An aspartate juts from a helix of the FabA-like domain-containing protein from Rhodovibrio, marking a site where acidic side chains lie beside a short strand and a hydrophobic patch. The binder for this target is a nanobody. All structures and binding outcomes here come from a prediction model, not from experiment.

Target sequence: MSEPALTTQLRVDPDDPCLTGHFPDRPVVPAAAILDRLAAWLETATAVEVTGVDRARIKLALLPQVTWQVHAGPHDQGRIKVTCTQDDRTALNATFTVAARDQR

Starting nanobody: DVQLVESGGGVVQPGGSLRLSCVASGYSVGSLRMGWYRQAPGKEREKVAHIGISGYTTYADSAKGRFTISRDESKNTVYLQMNSLRPEDTAAYYCRALNIFRGRVYWGQGTLVTVSS

Predicted complex (target, then binder):
Amino acid sequence: MSEPALTTQLRVDPDDPCLTGHFPDRPVVPAAAILDRLAAWLETATAVEVTGVDRARIKLALLPQVTWQVHAGPHDQGRIKVTCTQDDRTALNATFTVAARDQR
Amino acid sequence: DVQLVESGGGVVQPGGSLRLSCVASGYSVGSLRMGWYRQAPGKEREKVAHIGISGYTTYADSAKGRFTISRDESKNTVYLQMNSLRPEDTAAYYCRALNIFRGRVYWGQGTLVTVSS
Repeated sequence: MSEPALTTQLRVDPDDPCLTGHFPDRPVVPAAAILDRLAAWLETATAVEVTGVDRARIKLALLPQVTWQVHAGPHDQGRIKVTCTQDDRTALNATFTVAARDQR
Repeated sequence: DVQLVESGGGVVQPGGSLRLSCVASGYSVGSLRMGWYRQAPGKEREKVAHIGISGYTTYADSAKGRFTISRDESKNTVYLQMNSLRPEDTAAYYCRALNIFRGRVYWGQGTLVTVSS
């Protein structure tokens, strides 16, 4: 088996506070919460600090209890591209700007 | 423009507790990725804890199990509860805010924590 790319899963419970006020009859995870969780994951999984979002395109709504597969590409000139899929359909593409953390 | 003011630092004995506060102005803490960093003399600034827009928290290994980051949006304030303090926790503690969509980082001026007997 080849060395796996940097990956994780993203799922939000129906009781998550980020859903408050985000459509009482159709709860949807806010884009900001998605991007914040992806940024936190990148910082945990790699030696980078996320400094912002260069670009983000969300193609599917993330509903509670739905799982997205998350894939991060390599660190390229201060950027990392992230793609999320739902059942093999592209759900999100985002490019994060990053800085290397001090390794001392 | 976001301004951050830390408070709650002081001198405490090993094993003691302190609660730091970071009051933000100019922007809601619920819309910022917020965190605490620290810098001991002669060392580089290091992450202690973060709290995201959704309320998701992460901690440095040195802080896990002892420190808790939280926020109160009604007071536009982020807290760091520090328990079981050790001399190596002695540092200046800084609040940091990141507006992830605008790519802007803000720092407070810091509050000093000294842990000594």

Numbering is sequential along each chain, not by an antibody scheme, and residues belong to the binder unless marked as the target's. Initially, R33 in CDR1 forms salt bridges with that aspartate, target D36, and with target E43. CDR2 rests on the helix, while CDR3 follows the strand from target E49 to V53. Each variant is made from the template, the best design so far, and compared with it.

The first variant is G52Y/R96Y/L98Y. G52 in CDR2 grazes target D36, while in CDR3 R96 pairs with target E49 and L98 rests on target T51. Predicted affinity decreases, and the edits are dropped. No reliable pose emerges, so crowding by the tyrosines and loss of the salt bridge are only possible explanations.

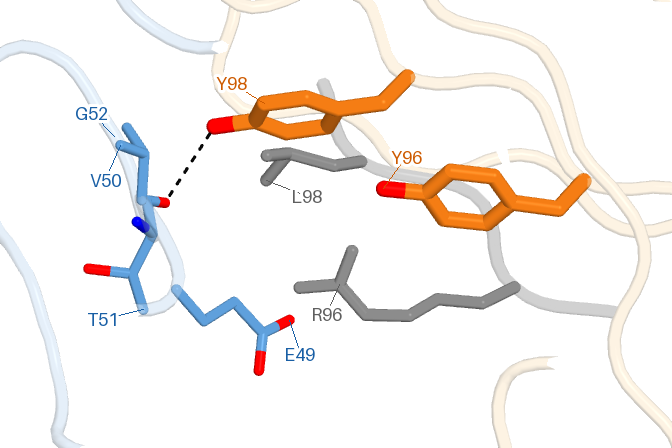
L98Y/R96Y near target E49 and T51, with old side chains gray, new ones orange and target residues blue. These views use one predicted model apiece and draw its polar contacts as dashes; the text follows the consensus of the predictions, so the two can differ.

R33H/S54E/L98T replaces the arginine bridging target D36 and E43, a CDR2 serine against target A33, and the leucine on target T51. This variant is predicted to bind more weakly and is set aside. Its placement is uncertain, but removing positive charge and adding negative charge plausibly suits an acidic site poorly.

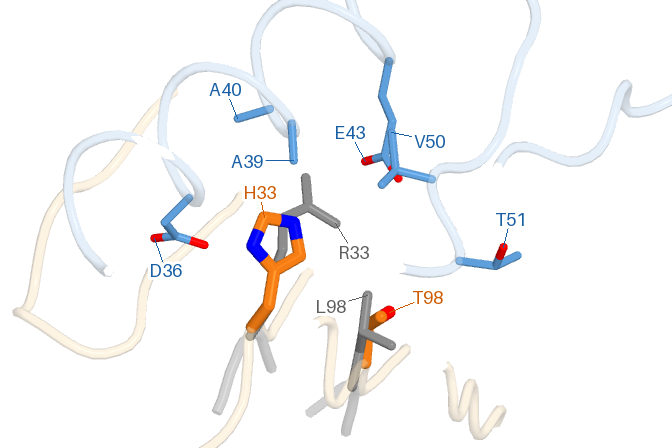
R33H/L98T near target D36, E43 and T51.

L98N changes only the leucine lying on target T51. Predicted affinity increases greatly, and this becomes the template. N98 keeps the packing and adds a hydrogen bond to the backbone of target T51. Elsewhere, R33 bonds to the backbone of target V50, and framework K47 pairs with target E43. The amide probably satisfies an exposed polar group on the strand, which leucine cannot do.

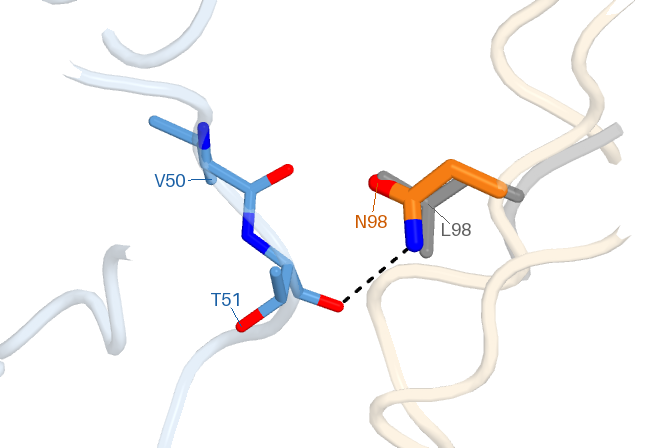
L98N beside target V50 and T51.

Next comes S54Y/I100N/G103K. S54 touches target A33 and R37, and G103 skims the strand. I100 in CDR3 nestles among target V50, G52, V53 and F96, bonding backbone to backbone with target V53. The modelled interface deteriorates, so the template stands. Y54 finds target C18, H22 and P30, and K103 pairs with target D54, but N100 has no lasting contact. Losing the hydrophobic anchor may outweigh those gains.

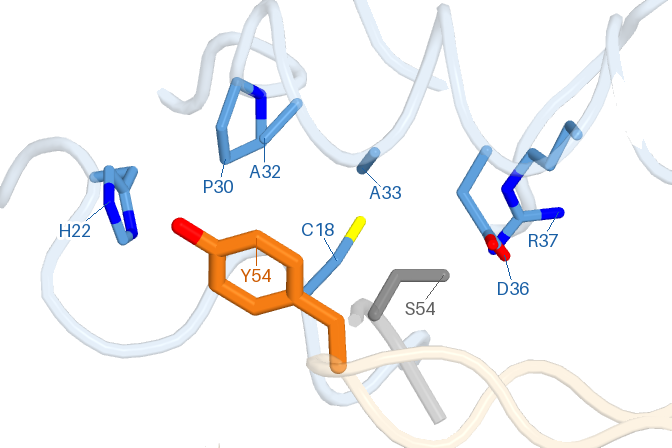
S54Y among target C18, H22, P30 and A33.

I53L/T58E/I100L alters the same anchor and two CDR2 residues: I53, whose backbone bonds to target D36, and T58, which brushes target A40. The variant is predicted to bind more tightly and becomes the template. E58 lies against target A40 and bonds to the backbone of target W41. L100 keeps its backbone bond while trading target V50 for L35, and framework R45 pairs with target E49. A better fit along the helix is plausible, though no edit can take sole credit.

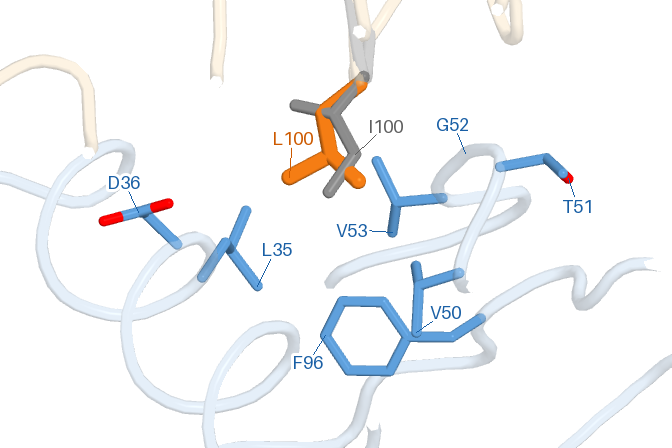
I100L among target L35, V50, V53 and F96.

E58T/L100I reverses two of those edits, at the glutamate touching target A40 and W41 and the leucine reaching target L35. The reversal is predicted to be deleterious and is not kept. T58 makes no stable contact, and I100 shifts back to target V50. This suggests that E58, L100 or both contribute to the preceding gain.

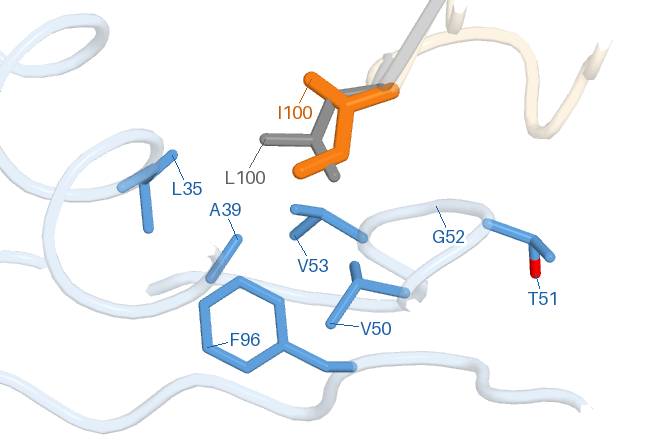
L100I among target L35, V50, V53 and F96.

Y56R/N98L replaces a CDR2 tyrosine lying on target R37 and the asparagine bonded to target T51. Predicted affinity decreases sharply, leaving the template unchanged. The binder cannot be placed reliably. Loss of the asparagine's hydrogen bond is a likely cause, given the effect of L98N alone.

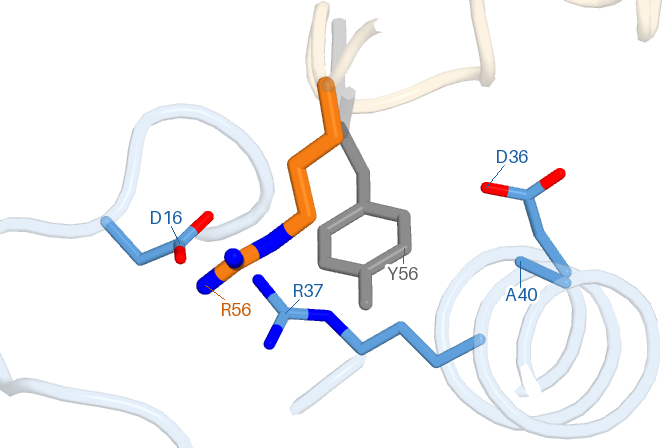
Y56R near target D36, R37 and A40.

Y56R alone changes the residue on target R37 while retaining N98. It is predicted to bind more weakly and is dropped. R56 still rests on target R37, bringing like charges together, and R45 loses its salt bridge to target E49. The penalty is smaller than for Y56R/N98L, again pointing to the value of N98.

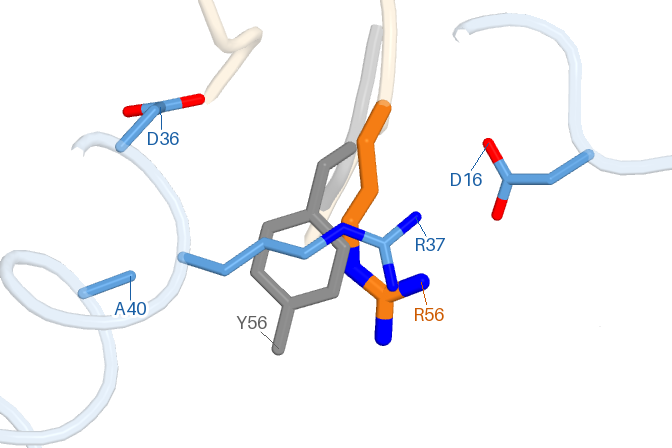
Y56R with target D16, D36, R37 and A40.

In S31G/Y56K/V105A, the old residues are a CDR1 serine with no regular partner, the tyrosine on target R37, and a CDR3 valine on target T51. The modelled interface deteriorates severely, and nothing is carried forward. Without a dependable pose, repulsion from target R37 and reduced packing on the strand remain guesses.

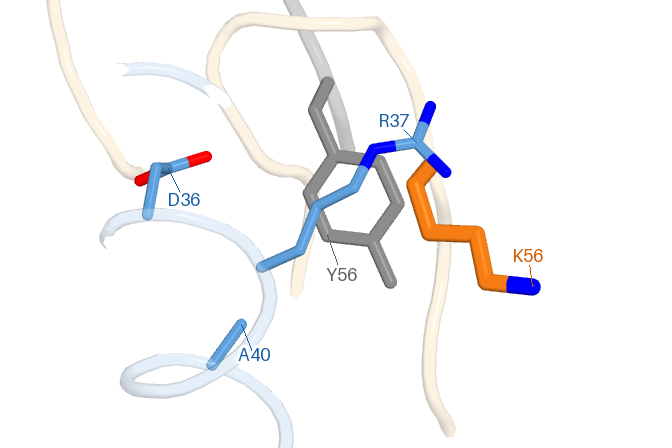
Y56K near target D36, R37 and A40.

E58I/N99H exchanges the glutamate bonded to target W41 and a CDR3 asparagine that only grazes target T51. The pair is predicted to be strongly deleterious and is discarded. I58 touches target A40 and T44 without the hydrogen bond, and H99 finds no steady partner. N98, L100 and F101 all lose some packing, so the damage may partly reflect a displaced CDR3.

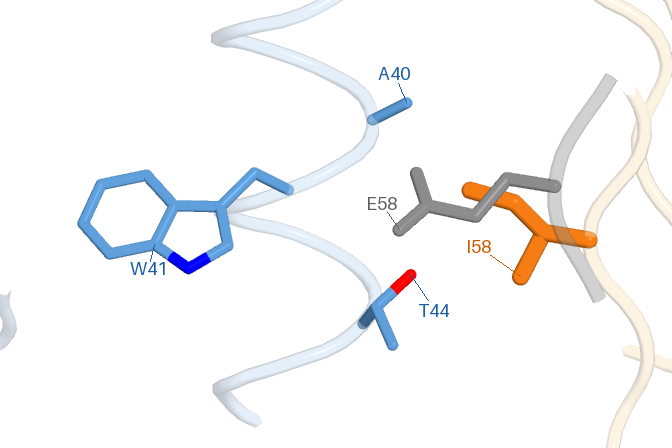
E58I beside target A40, W41 and T44.

S54I enlarges a serine that now rests on target C18. Predicted affinity decreases, and the serine stays. I54 also reaches target P30, but N98 loses its packing on target T51, and L100 on target F96. Bulk here may nudge the binder away from its fit along the strand.

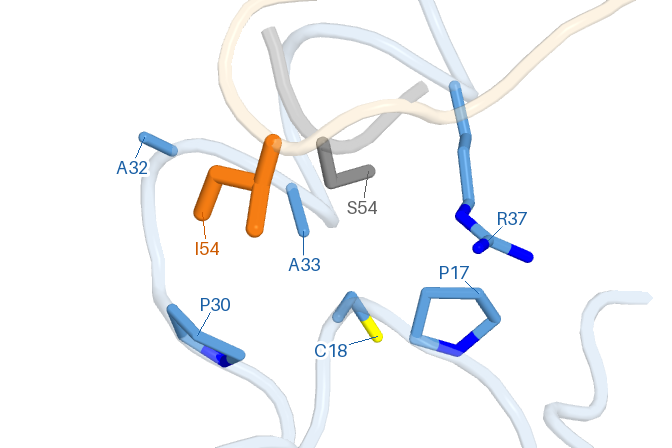
S54I near target C18 and P30.

R96K/L100Y/F101T lies wholly within CDR3. R96 now pairs with target E43 and bonds to the backbone of target V50, L100 fills the hydrophobic patch, and F101 covers target A32, L35 and V53. The variant is predicted to bind far more weakly and is rejected. No trustworthy pose results. Tyrosine may be too bulky for the patch, and threonine too small to replace an aromatic ring.

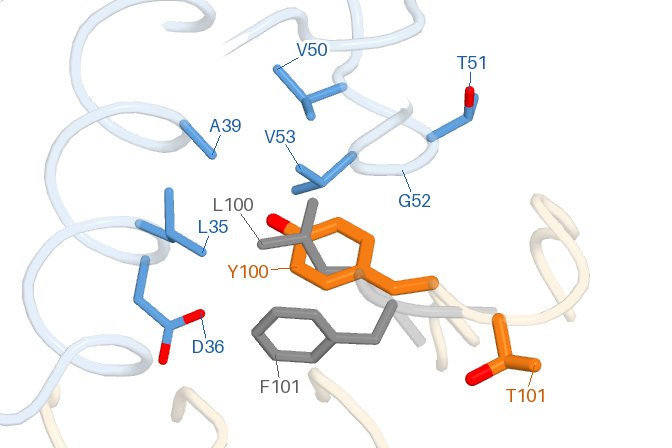
L100Y/F101T near target L35, G52 and V53.

S54G/Y56R removes the side chain on target C18 and replaces the tyrosine on target R37. The modelled interface improves, and both edits enter the template. G54 forms a backbone-to-backbone hydrogen bond with target C18, L53 settles against target D36, and R96 regains its salt bridge with target E49. R56 sits beside the like-charged target R37. Since Y56R alone is predicted to be deleterious, the gain points to glycine, whose small size and flexibility may let the backbone approach.

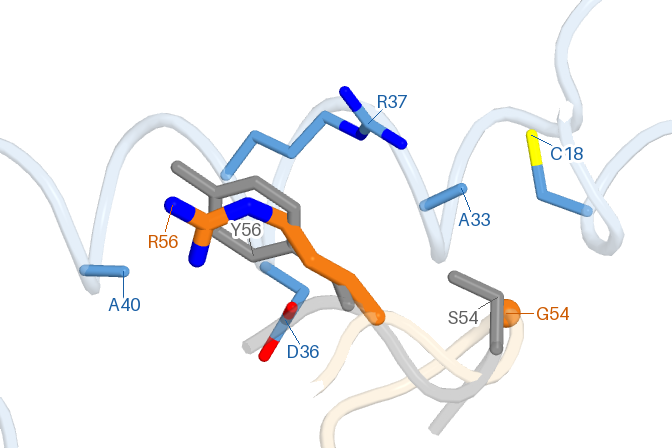
S54G/Y56R beside target C18, D36 and R37.

R33N/H50S/L100D replaces the arginine paired with target D36 and E43, a CDR2 histidine brushing target D36, and the leucine against target L35, G52 and V53. Predicted affinity decreases steeply, so the template stays. The new contacts are uncertain, but losing salt bridges and putting a carboxylate in a hydrophobic patch are both plausible costs.

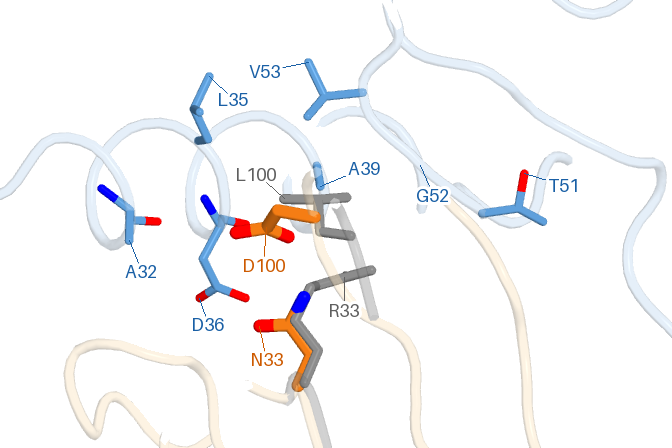
L100D/R33N laid onto the template's pose, near target L35, D36 and V53.

L100V/G103Q/V105T changes that leucine, the glycine skimming target T51 and G52, and the valine resting on target T51. Together the edits are predicted to be highly deleterious, and none is kept. The model finds no convincing placement. V100 may be too short to fill the patch, though the other edits could also disturb the fit on the strand.

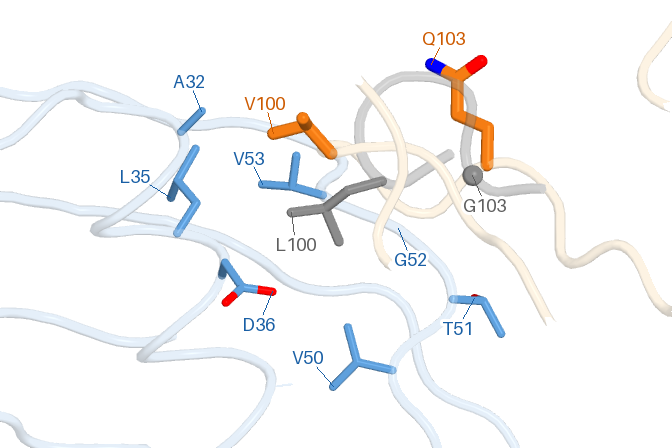
L100V/G103Q overlaid on the template's pose, with target L35, T51, G52 and V53.

R56Y/N98L/L100I restores the starting residues in place of the arginine on target R37, the asparagine bonded to target T51 and the leucine touching target L35. The modelled interface deteriorates greatly, and the variant is dropped. As with the earlier N98L variant, the pose is unreliable, which is consistent with dependence on the asparagine's hydrogen bond.

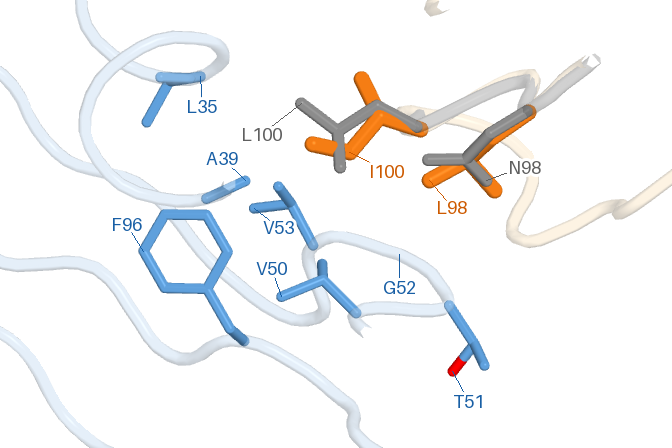
L100I/N98L near target L35, T51, V53 and F96.

L53R/L100F exchanges two leucines, one lying on target A32 and D36 and the other in the hydrophobic patch. This variant is predicted to bind much more weakly and is not adopted. No dependable pose shows whether R53 could pair with target D36. Either larger side chain may crowd the interface.

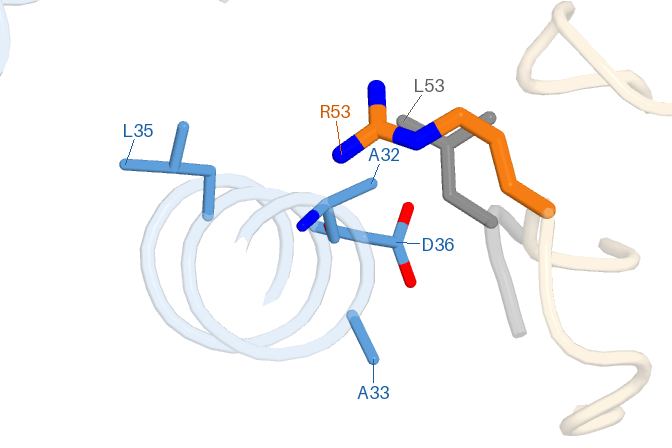
L53R placed on the template's pose, beside target A32, A33, L35 and D36.

The best design overall is the template produced by S54G/Y56R, which differs from the start by I53L/S54G/Y56R/T58E/L98N/I100L. It is predicted to bind far more tightly than the starting nanobody, although confidence in its modelled interface is only moderate.

Final nanobody: DVQLVESGGGVVQPGGSLRLSCVASGYSVGSLRMGWYRQAPGKEREKVAHIGLGGRTEYADSAKGRFTISRDESKNTVYLQMNSLRPEDTAAYYCRANNLFRGRVYWGQGTLVTVSS

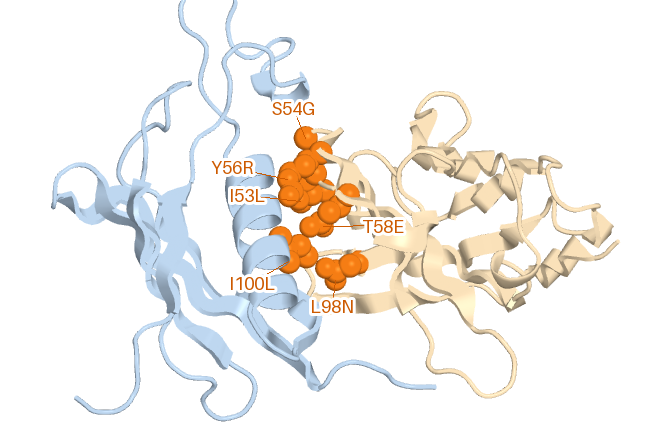
The final complex, with the target pale blue, the binder pale orange and side chains that differ from the start as orange spheres.

The predictions favor a CDR3 that combines hydrogen bonds to the target's strand with a close hydrophobic fit. The clearest preference is for asparagine over leucine at position 98, facing the backbone of target T51. Position 100 appears to suit a medium aliphatic side chain, with leucine meeting target L35 and V53 alongside the aromatic F101. Polar, charged, aromatic and shorter replacements for L100 or I100 all accompany lower predicted affinity, though always with other edits.

In CDR2, the predictions favor glycine at position 54, next to target C18, and disfavor bulk there. R56 is carried along without evidence of a benefit of its own, so positive charge beside target R37 deserves caution. Basic side chains look better placed at R33, K47 and R96, which meet target D36, E43 and E49, and at R45, near target D102. Edits that give up these charge pairs, or gain contacts at the expense of N98 and L100, are the ones the predictions suggest avoiding.